# Fitting a minibinder to CsiV

A methionine on a helix of CsiV, a peptidoglycan-binding protein from Alcanivorax, marks a site built from helix, strands and loops. An 86-residue minibinder meets this site mostly through its second helix. All structures and binding effects here are predicted by computation, not measured in a laboratory.

Target sequence: MHRALLFVALILLGNSAMAQRWYQVEVLVFAHNNTSNEERWAAGLQPRYASQAITIGQPESNELADPDAIARGAWLPLPQDDEVLRYMLERMESSGKYRELYHAAWQQPIGSETDTLPIYIRGDQMLINEGANVPELEGTLQFSKSRYLHVKPQVWFNTESNGERLYVKIDEKRRLTGHQIYYFDHGLFGMLIRITQA

Starting binder: MTLEERRERLLRIVARIMDHVQDNAGGLSRDTFDSLFAAFLDLHDAIRNARSQEELDVLARELDAFLAEARRHVRFSPEAIRRIFA

This is the structural model for those sequences.
Amino acid sequence: MHRALLFVALILLGNSAMAQRWYQVEVLVFAHNNTSNEERWAAGLQPRYASQAITIGQPESNELADPDAIARGAWLPLPQDDEVLRYMLERMESSGKYRELYHAAWQQPIGSETDTLPIYIRGDQMLINEGANVPELEGTLQFSKSRYLHVKPQVWFNTESNGERLYVKIDEKRRLTGHQIYYFDHGLFGMLIRITQA
Amino acid sequence: MTLEERRERLLRIVARIMDHVQDNAGGLSRDTFDSLFAAFLDLHDAIRNARSQEELDVLARELDAFLAEARRHVRFSPEAIRRIFA
Repeated sequence: MHRALLFVALILLGNSAMAQRWYQVEVLVFAHNNTSNEERWAAGLQPRYASQAITIGQPESNELADPDAIARGAWLPLPQDDEVLRYMLERMESSGKYRELYHAAWQQPIGSETDTLPIYIRGDQMLINEGANVPELEGTLQFSKSRYLHVKPQVWFNTESNGERLYVKIDEKRRLTGHQIYYFDHGLFGMLIRITQA
Repeated sequence: MTLEERRERLLRIVARIMDHVQDNAGGLSRDTFDSLFAAFLDLHDAIRNARSQEELDVLARELDAFLAEARRHVRFSPEAIRRIFA
């Protein structure tokens, strides 16, 4: 009797931290089409991201992804009609100032930093870079919750500046302070993250 | 105030205005919200790329116009205004 209560209590503590906090995440990454840019970026950057990331749409391919979350539909792209930022994107693109690089929405649990895996995202466009076929946009996002939600992006855009091909990135960790939409700006590209409790 | 310091201040102010709009968006139509957010993105990008005090003077006036437009749709208390411009 006492050992069963301890076992149940340990299971409940672990499961409660994970199972109680589901979110809908929507990510929109876009290029700035007409930037007058005098900023200097580090040359020779290369994409780096966690090898254990969950690929949106293929969560079962990651051995560390929680199978109960997968069974409940985590990390699967939602239909485009469920993308809240879709209409805003249409307005943005109609201005001629912006171009979509990546857009998806999904649901997932968010736990502590030690309990979450990064999410891998990749845009549809491929480019030839130094003889290799590489994505125009790729990277990871790691969501975590302690007292507050946090996101740690490592998002790379393969672009051209002054006739040279280079990578630029968004990698600043951000505390999410209760708004729905967060803007990360690099100058050559930007990212909107919408996050709401599911 | 240096050019860079002024640019960073204007970026903070415009972002705070949009944060306040989001916090008080309960009565906004989707079209109105999307229009305000698109205007915010345009203004933020213009301020980021400004390369002279004269350009920032123009953009400061555009920031005032953006605030005036936002105030047509969302209440900004005197306390909110003080926090935004702090």

Each variant is made from, and compared with, the template, meaning the best design so far. Edits always refer to the binder.

## The middle and end of helix 2

Plainly put, does S35T/F37L help or harm binding?

Result: It harms predicted binding greatly. In the template, binder F37 rests against target M88, I181 and L192, whereas leucine reaches only M88. Position 35 just grazes target R91 as either serine or threonine, and salt bridges to target R91 and K97 disappear elsewhere. Losing the aromatic ring is a plausible cause, but this pair cannot separate the edits.

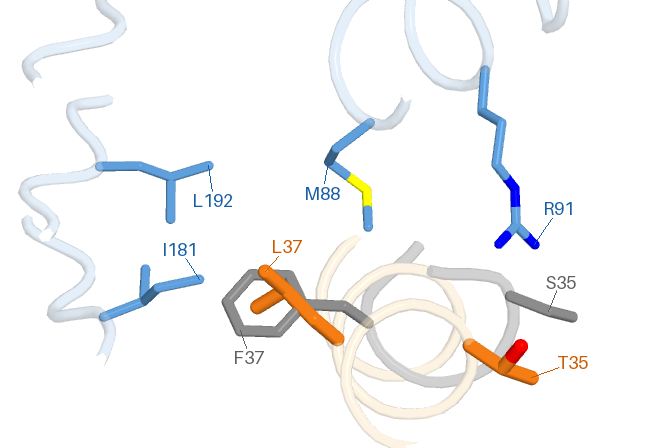
S35T/F37L near target M88, R91, I181 and L192, with old side chains gray, new ones orange and target residues blue. Here and below, any dashes link polar atoms that lie close in one sampled model; the text follows the consensus of the predictions, so the two can differ.

F37L/R51P: keep or toss?

Result: Toss; predicted binding is far worse. The binder can no longer be placed reliably. Besides removing the ring at 37, this variant puts a rigid proline in the loop after helix 2, where binder R51 only brushes target S36 and E38. Either edit could contribute.

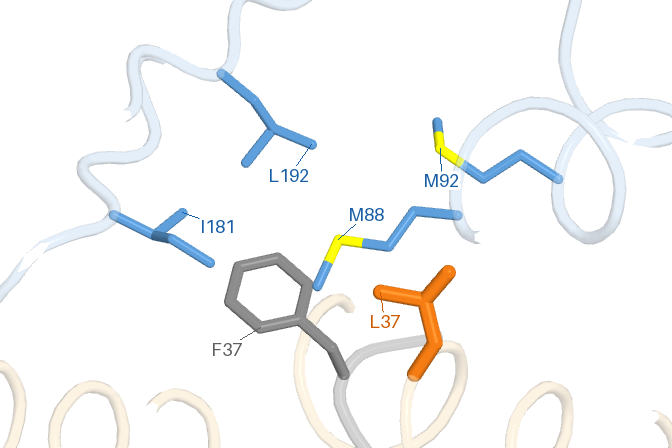
F37L with target M88, M92, I181 and L192.

Good or bad for binding: D45E/R48I?

Result: Very bad in the prediction, with no dependable complex. Binder D45 lies against target H32, while binder R48 forms a salt bridge with target D185 and a hydrogen bond to the H186 backbone. Isoleucine's side chain can make neither bond, and the longer glutamate may fit poorly, but their shares are unresolved.

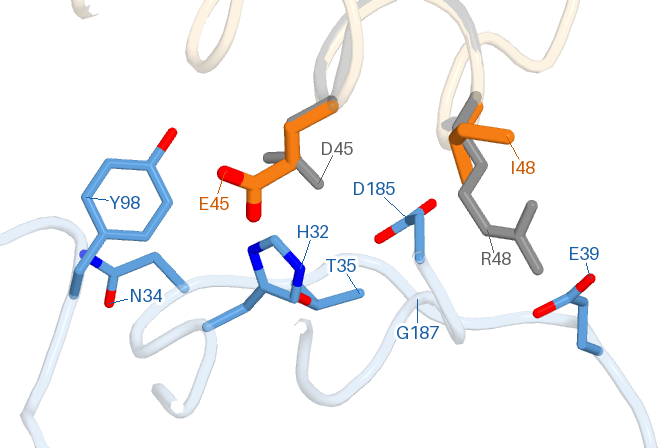
D45E/R48I laid onto the template's pose, near target H32, Y98, D185 and G187.

What is the binding outcome of R51E?

Result: A large predicted reduction, again without a trustworthy placement. The faint contacts of binder R51 hardly explain so much. One inference is that the new negative charge is repelled by target E38 and E39.

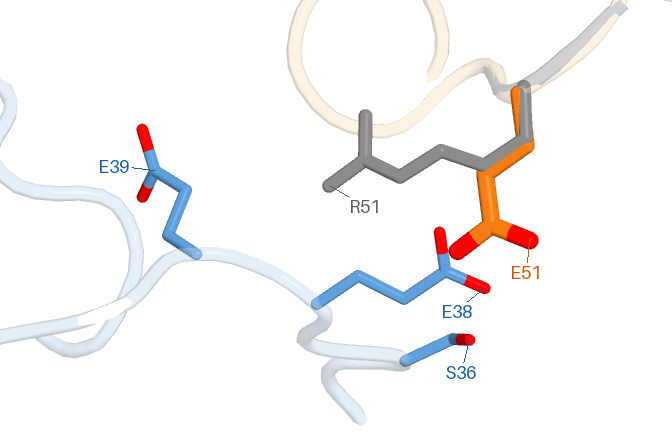
R51E laid onto the template's pose, beside target S36, E38 and E39.

Is F37L on its own bad news for binding?

Result: Yes, predicted binding falls steeply, and the binder's position becomes uncertain. Leucine is hydrophobic too, but apparently too small to span from M88 on the target's helix to I181 and L192 on its strands. This edit could suffice to explain both earlier variants containing it.

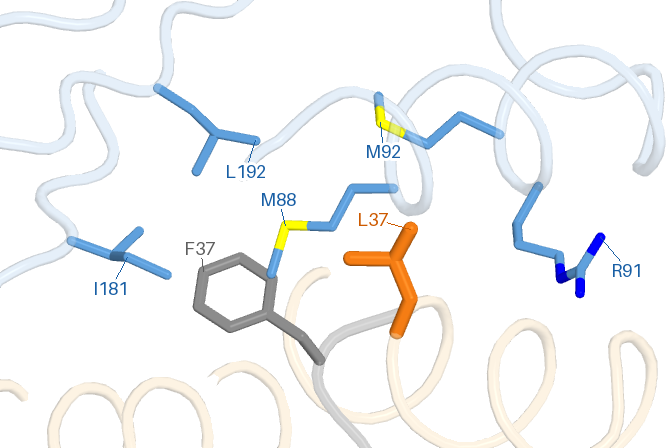
F37L among target M88, R91, M92, I181 and L192.

Does D45N/R51T help or harm binding?

Result: It helps predicted binding, and both edits enter the template. Binder N45 stays against target H32 and adds hydrogen bonds to it and to the G187 backbone. Binder H44 gains one to target D185, while T51 barely reaches target N37. A neutral amide can donate hydrogen bonds and probably suits the surroundings of D185 better than another acid, though the pair alone cannot assign credit.

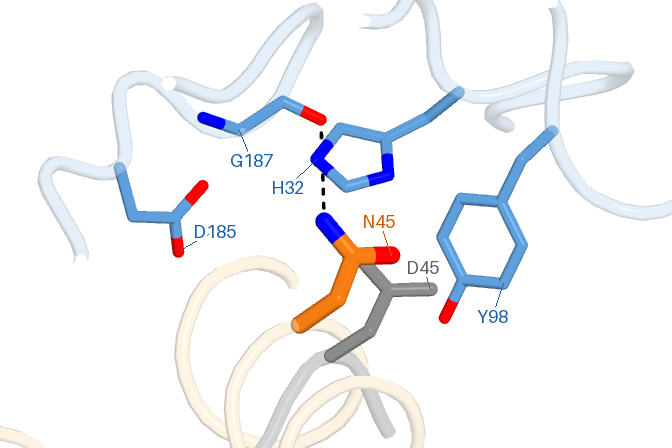
D45N with target H32, Y98, D185 and G187.

## Between the target's helix and strands

F37S: keep or toss?

Result: Toss; modelled binding worsens sharply, and no convincing complex forms. Small, polar serine presumably leaves target M88, I181 and L192 without the cover that phenylalanine provides, in line with the leucine result.

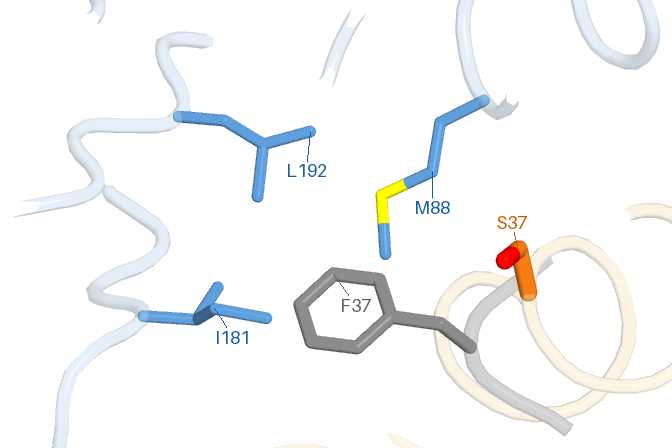
F37S facing target M88, I181 and L192.

Good or bad for binding: L41M?

Result: Good, by prediction, and M41 joins the template. Methionine retains leucine's contacts with target M92, Y183 and L192 and also reaches target F30. Its longer, flexible chain may fill this hydrophobic pocket better. Elsewhere, binder Q22 and N45 gain hydrogen bonds, while binder Q22 and F33 lose some packing.

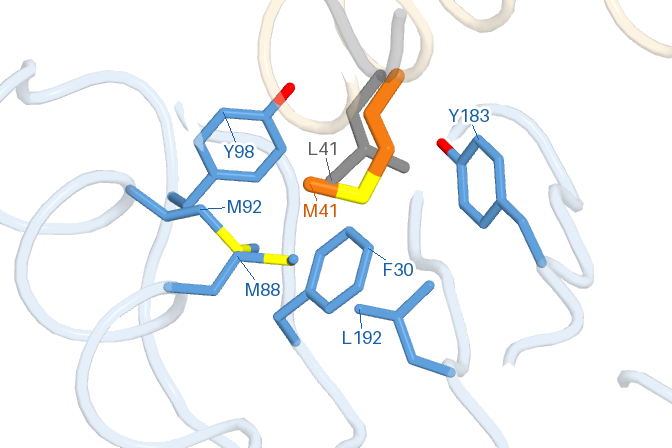
L41M among target F30, M92, Y183 and L192.

## The polar rim and target loops

What is the binding outcome of T51R?

Result: No meaningful predicted shift, so T51 stays. Arginine exchanges packing against target N37 for a salt bridge with target E39, which may be worth little in water. Since the two residues perform alike here, D45N probably drives the gain from D45N/R51T.

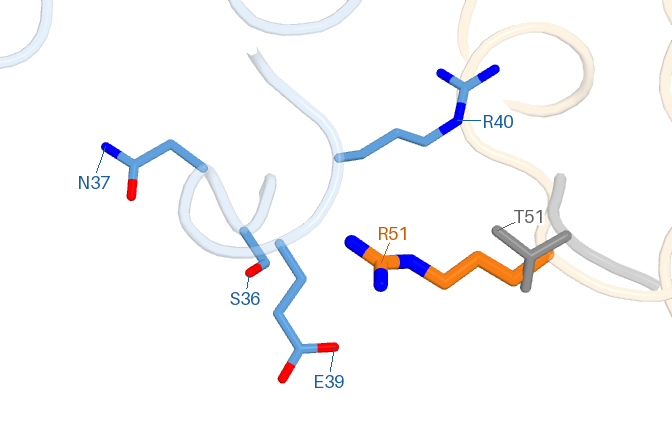
T51R beside target S36, N37, E39 and R40.

Is D42F/T51H bad news for binding?

Result: Yes, binding is predicted to weaken. Binder D42 has a salt bridge with target K97 and a hydrogen bond to target Y98, but phenylalanine merely leans on K97. Position 51 shifts its contact from target N37 to R40. The lost polar bonds are a likely cause, although neither edit is tested alone.

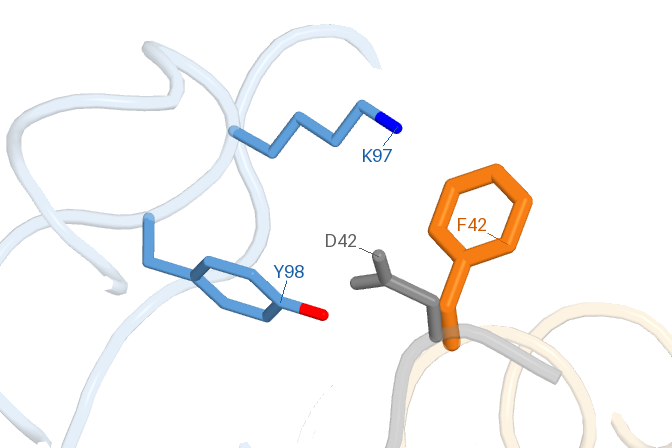
D42F beside target K97 and Y98.

Does R7Q help or harm binding?

Result: Neither, really, in the prediction, and the template stands. R7, on binder helix 1, sits near the similarly charged target R40. Glutamine removes that pairing and makes only glancing contact, suggesting that any repulsion costs little.

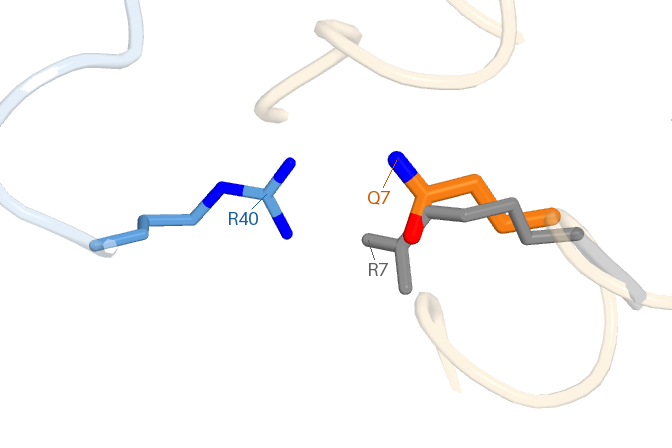
R7Q near target R40.

R48Q: keep or toss?

Result: Toss; computed binding is far weaker. In the current template, binder R48 lies along target D185 and H186, hydrogen bonds to the D185 backbone, and uses its own backbone to bond with target R40. With glutamine, the binder docks differently and position 48 meets target R174. A shorter, neutral side chain seems unable to hold this end in place.

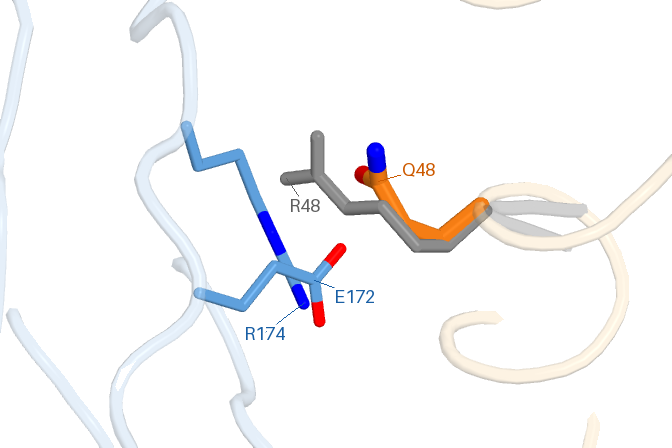
R48Q with the old binder laid onto the new pose, near target E172 and R174.

Good or bad for binding: R48K?

Result: Neither good nor bad, as modelled, so R48 remains. Lysine preserves the contacts with target R40, D185 and H186 and adds target W41, while binder M41 loses touch with target F30. Set beside glutamine, this suggests that a long, positive side chain is what matters.

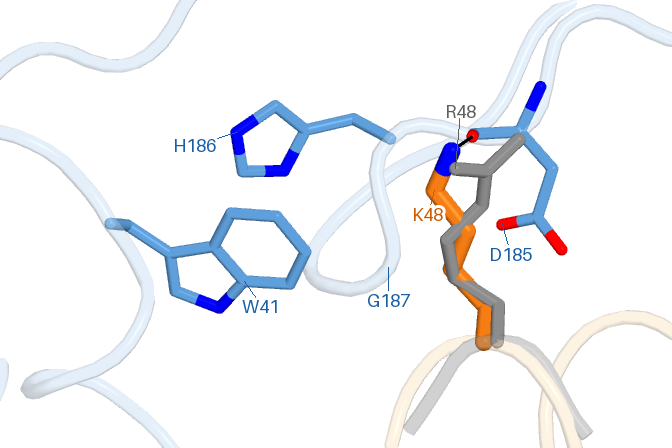
R48K among target W41, D185, H186 and G187.

## Along the target's helix and nearby strands

What is the binding outcome of R30H/R48S?

Result: A large predicted reduction. Binder R30 bonds to the backbone of target V84 and rests on target Y87. The variant sits differently, with its histidine against target R91 and its serine scarcely reaching target R174. Losing length and charge at 48 could be enough, judging by R48Q, so the effect of R30H stays unknown.

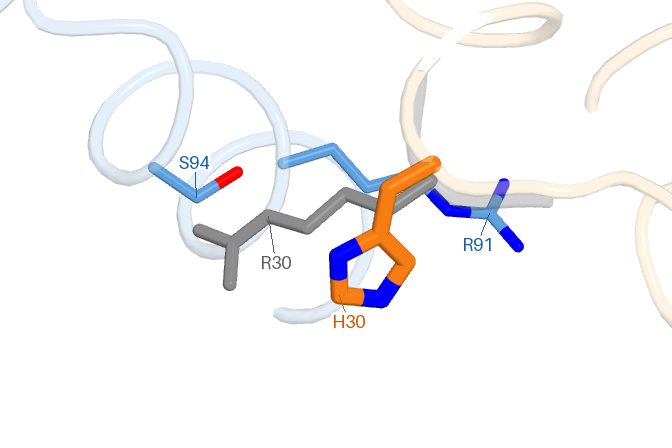
R30H with the old binder laid onto the new pose, near target R91 and S94.

Is Q22N/M41D bad news for binding?

Result: Yes, predicted binding drops severely, with no reliable docking. Aspartate brings a charge to the pocket of target F30, M92, Y183 and L192, where shedding water is probably costly. Asparagine may also be too short for the hydrogen bonds that binder Q22 makes to the target backbone at Q180 and I181. The two effects are not separated.

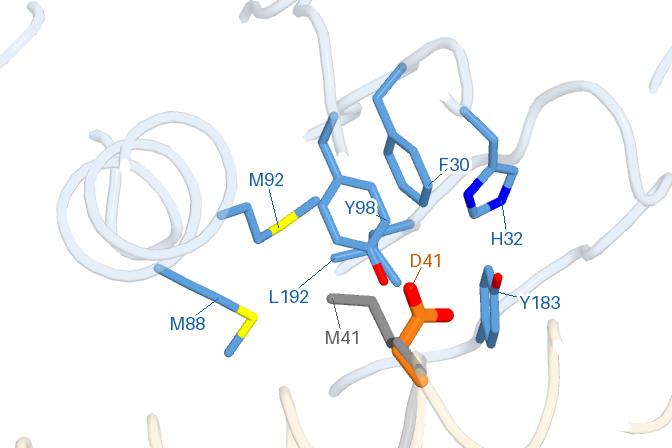
M41D laid onto the template's pose, among target F30, M92, Y183 and L192.

Does D34E help or harm binding?

Result: Neither; expected binding is about the same, and D34 stays. Glutamate keeps the contact with target M88 and extends to target Y87, but binder Q22 and R30 lose hydrogen bonds to the target backbone at Q180 and V84. The changes may cancel.

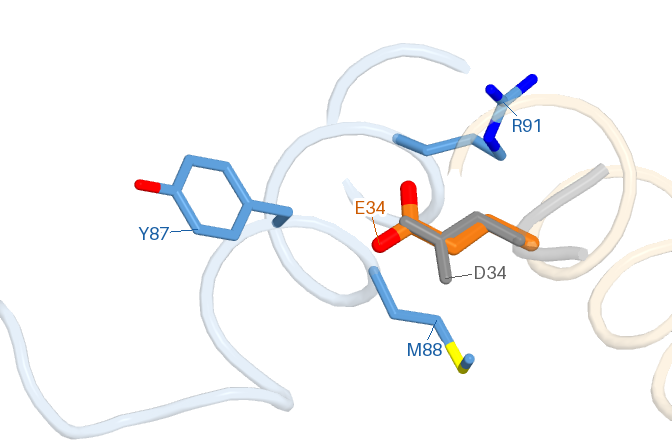
D34E beside target Y87, M88 and R91.

A38I: keep or toss?

Result: Keep; predicted binding improves. Alanine hardly reaches target R91, whereas isoleucine nestles against target M88, R91 and M92, probably filling spare room along that helix. Binder D31 trades its salt bridge with R91 for a backbone hydrogen bond, and binder S35 also bonds to R91.

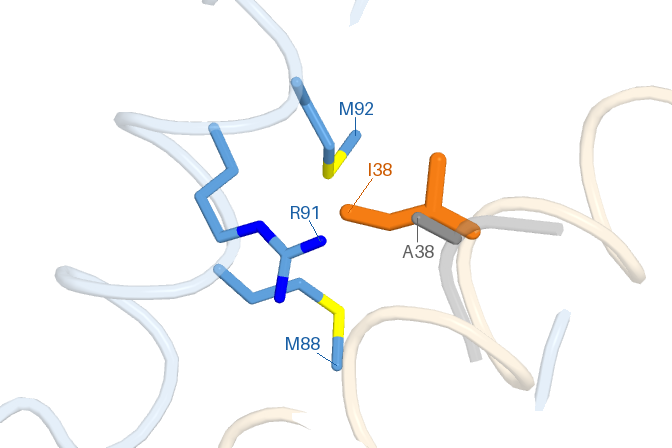
A38I against target M88, R91 and M92.

## The whole interface

The best design carries A38I/L41M/D45N/R51T and is predicted to bind far better than the start, in a confidently modelled complex.

Final binder: MTLEERRERLLRIVARIMDHVQDNAGGLSRDTFDSLFIAFMDLHNAIRNATSQEELDVLARELDAFLAEARRHVRFSPEAIRRIFA

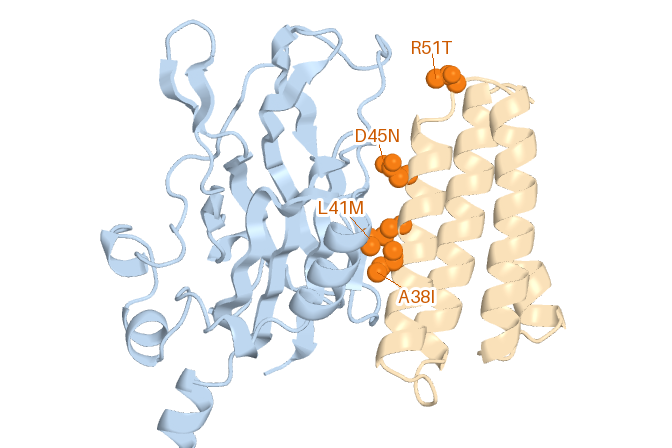
The final complex, with the target pale blue, the binder pale orange and side chains that differ from the start as orange spheres.

The predictions favor a hydrophobic center on binder helix 2: phenylalanine at 37 across target M88, I181 and L192, isoleucine at 38 against the target's helix, and methionine at 41 reaching toward target F30. Around it, they favor a neutral amide at 45 near target H32 and D185, and arginine or lysine at 48 beside target D185 and H186. With less certainty, they favor aspartate at 42 for target K97 and Y98.

The binder tolerates glutamine at 7, glutamate at 34, and threonine or arginine at 51. The predictions argue against shrinking the side chain at 37, using a shorter, neutral one at 48, and placing an acid at 51 or, probably, at 41.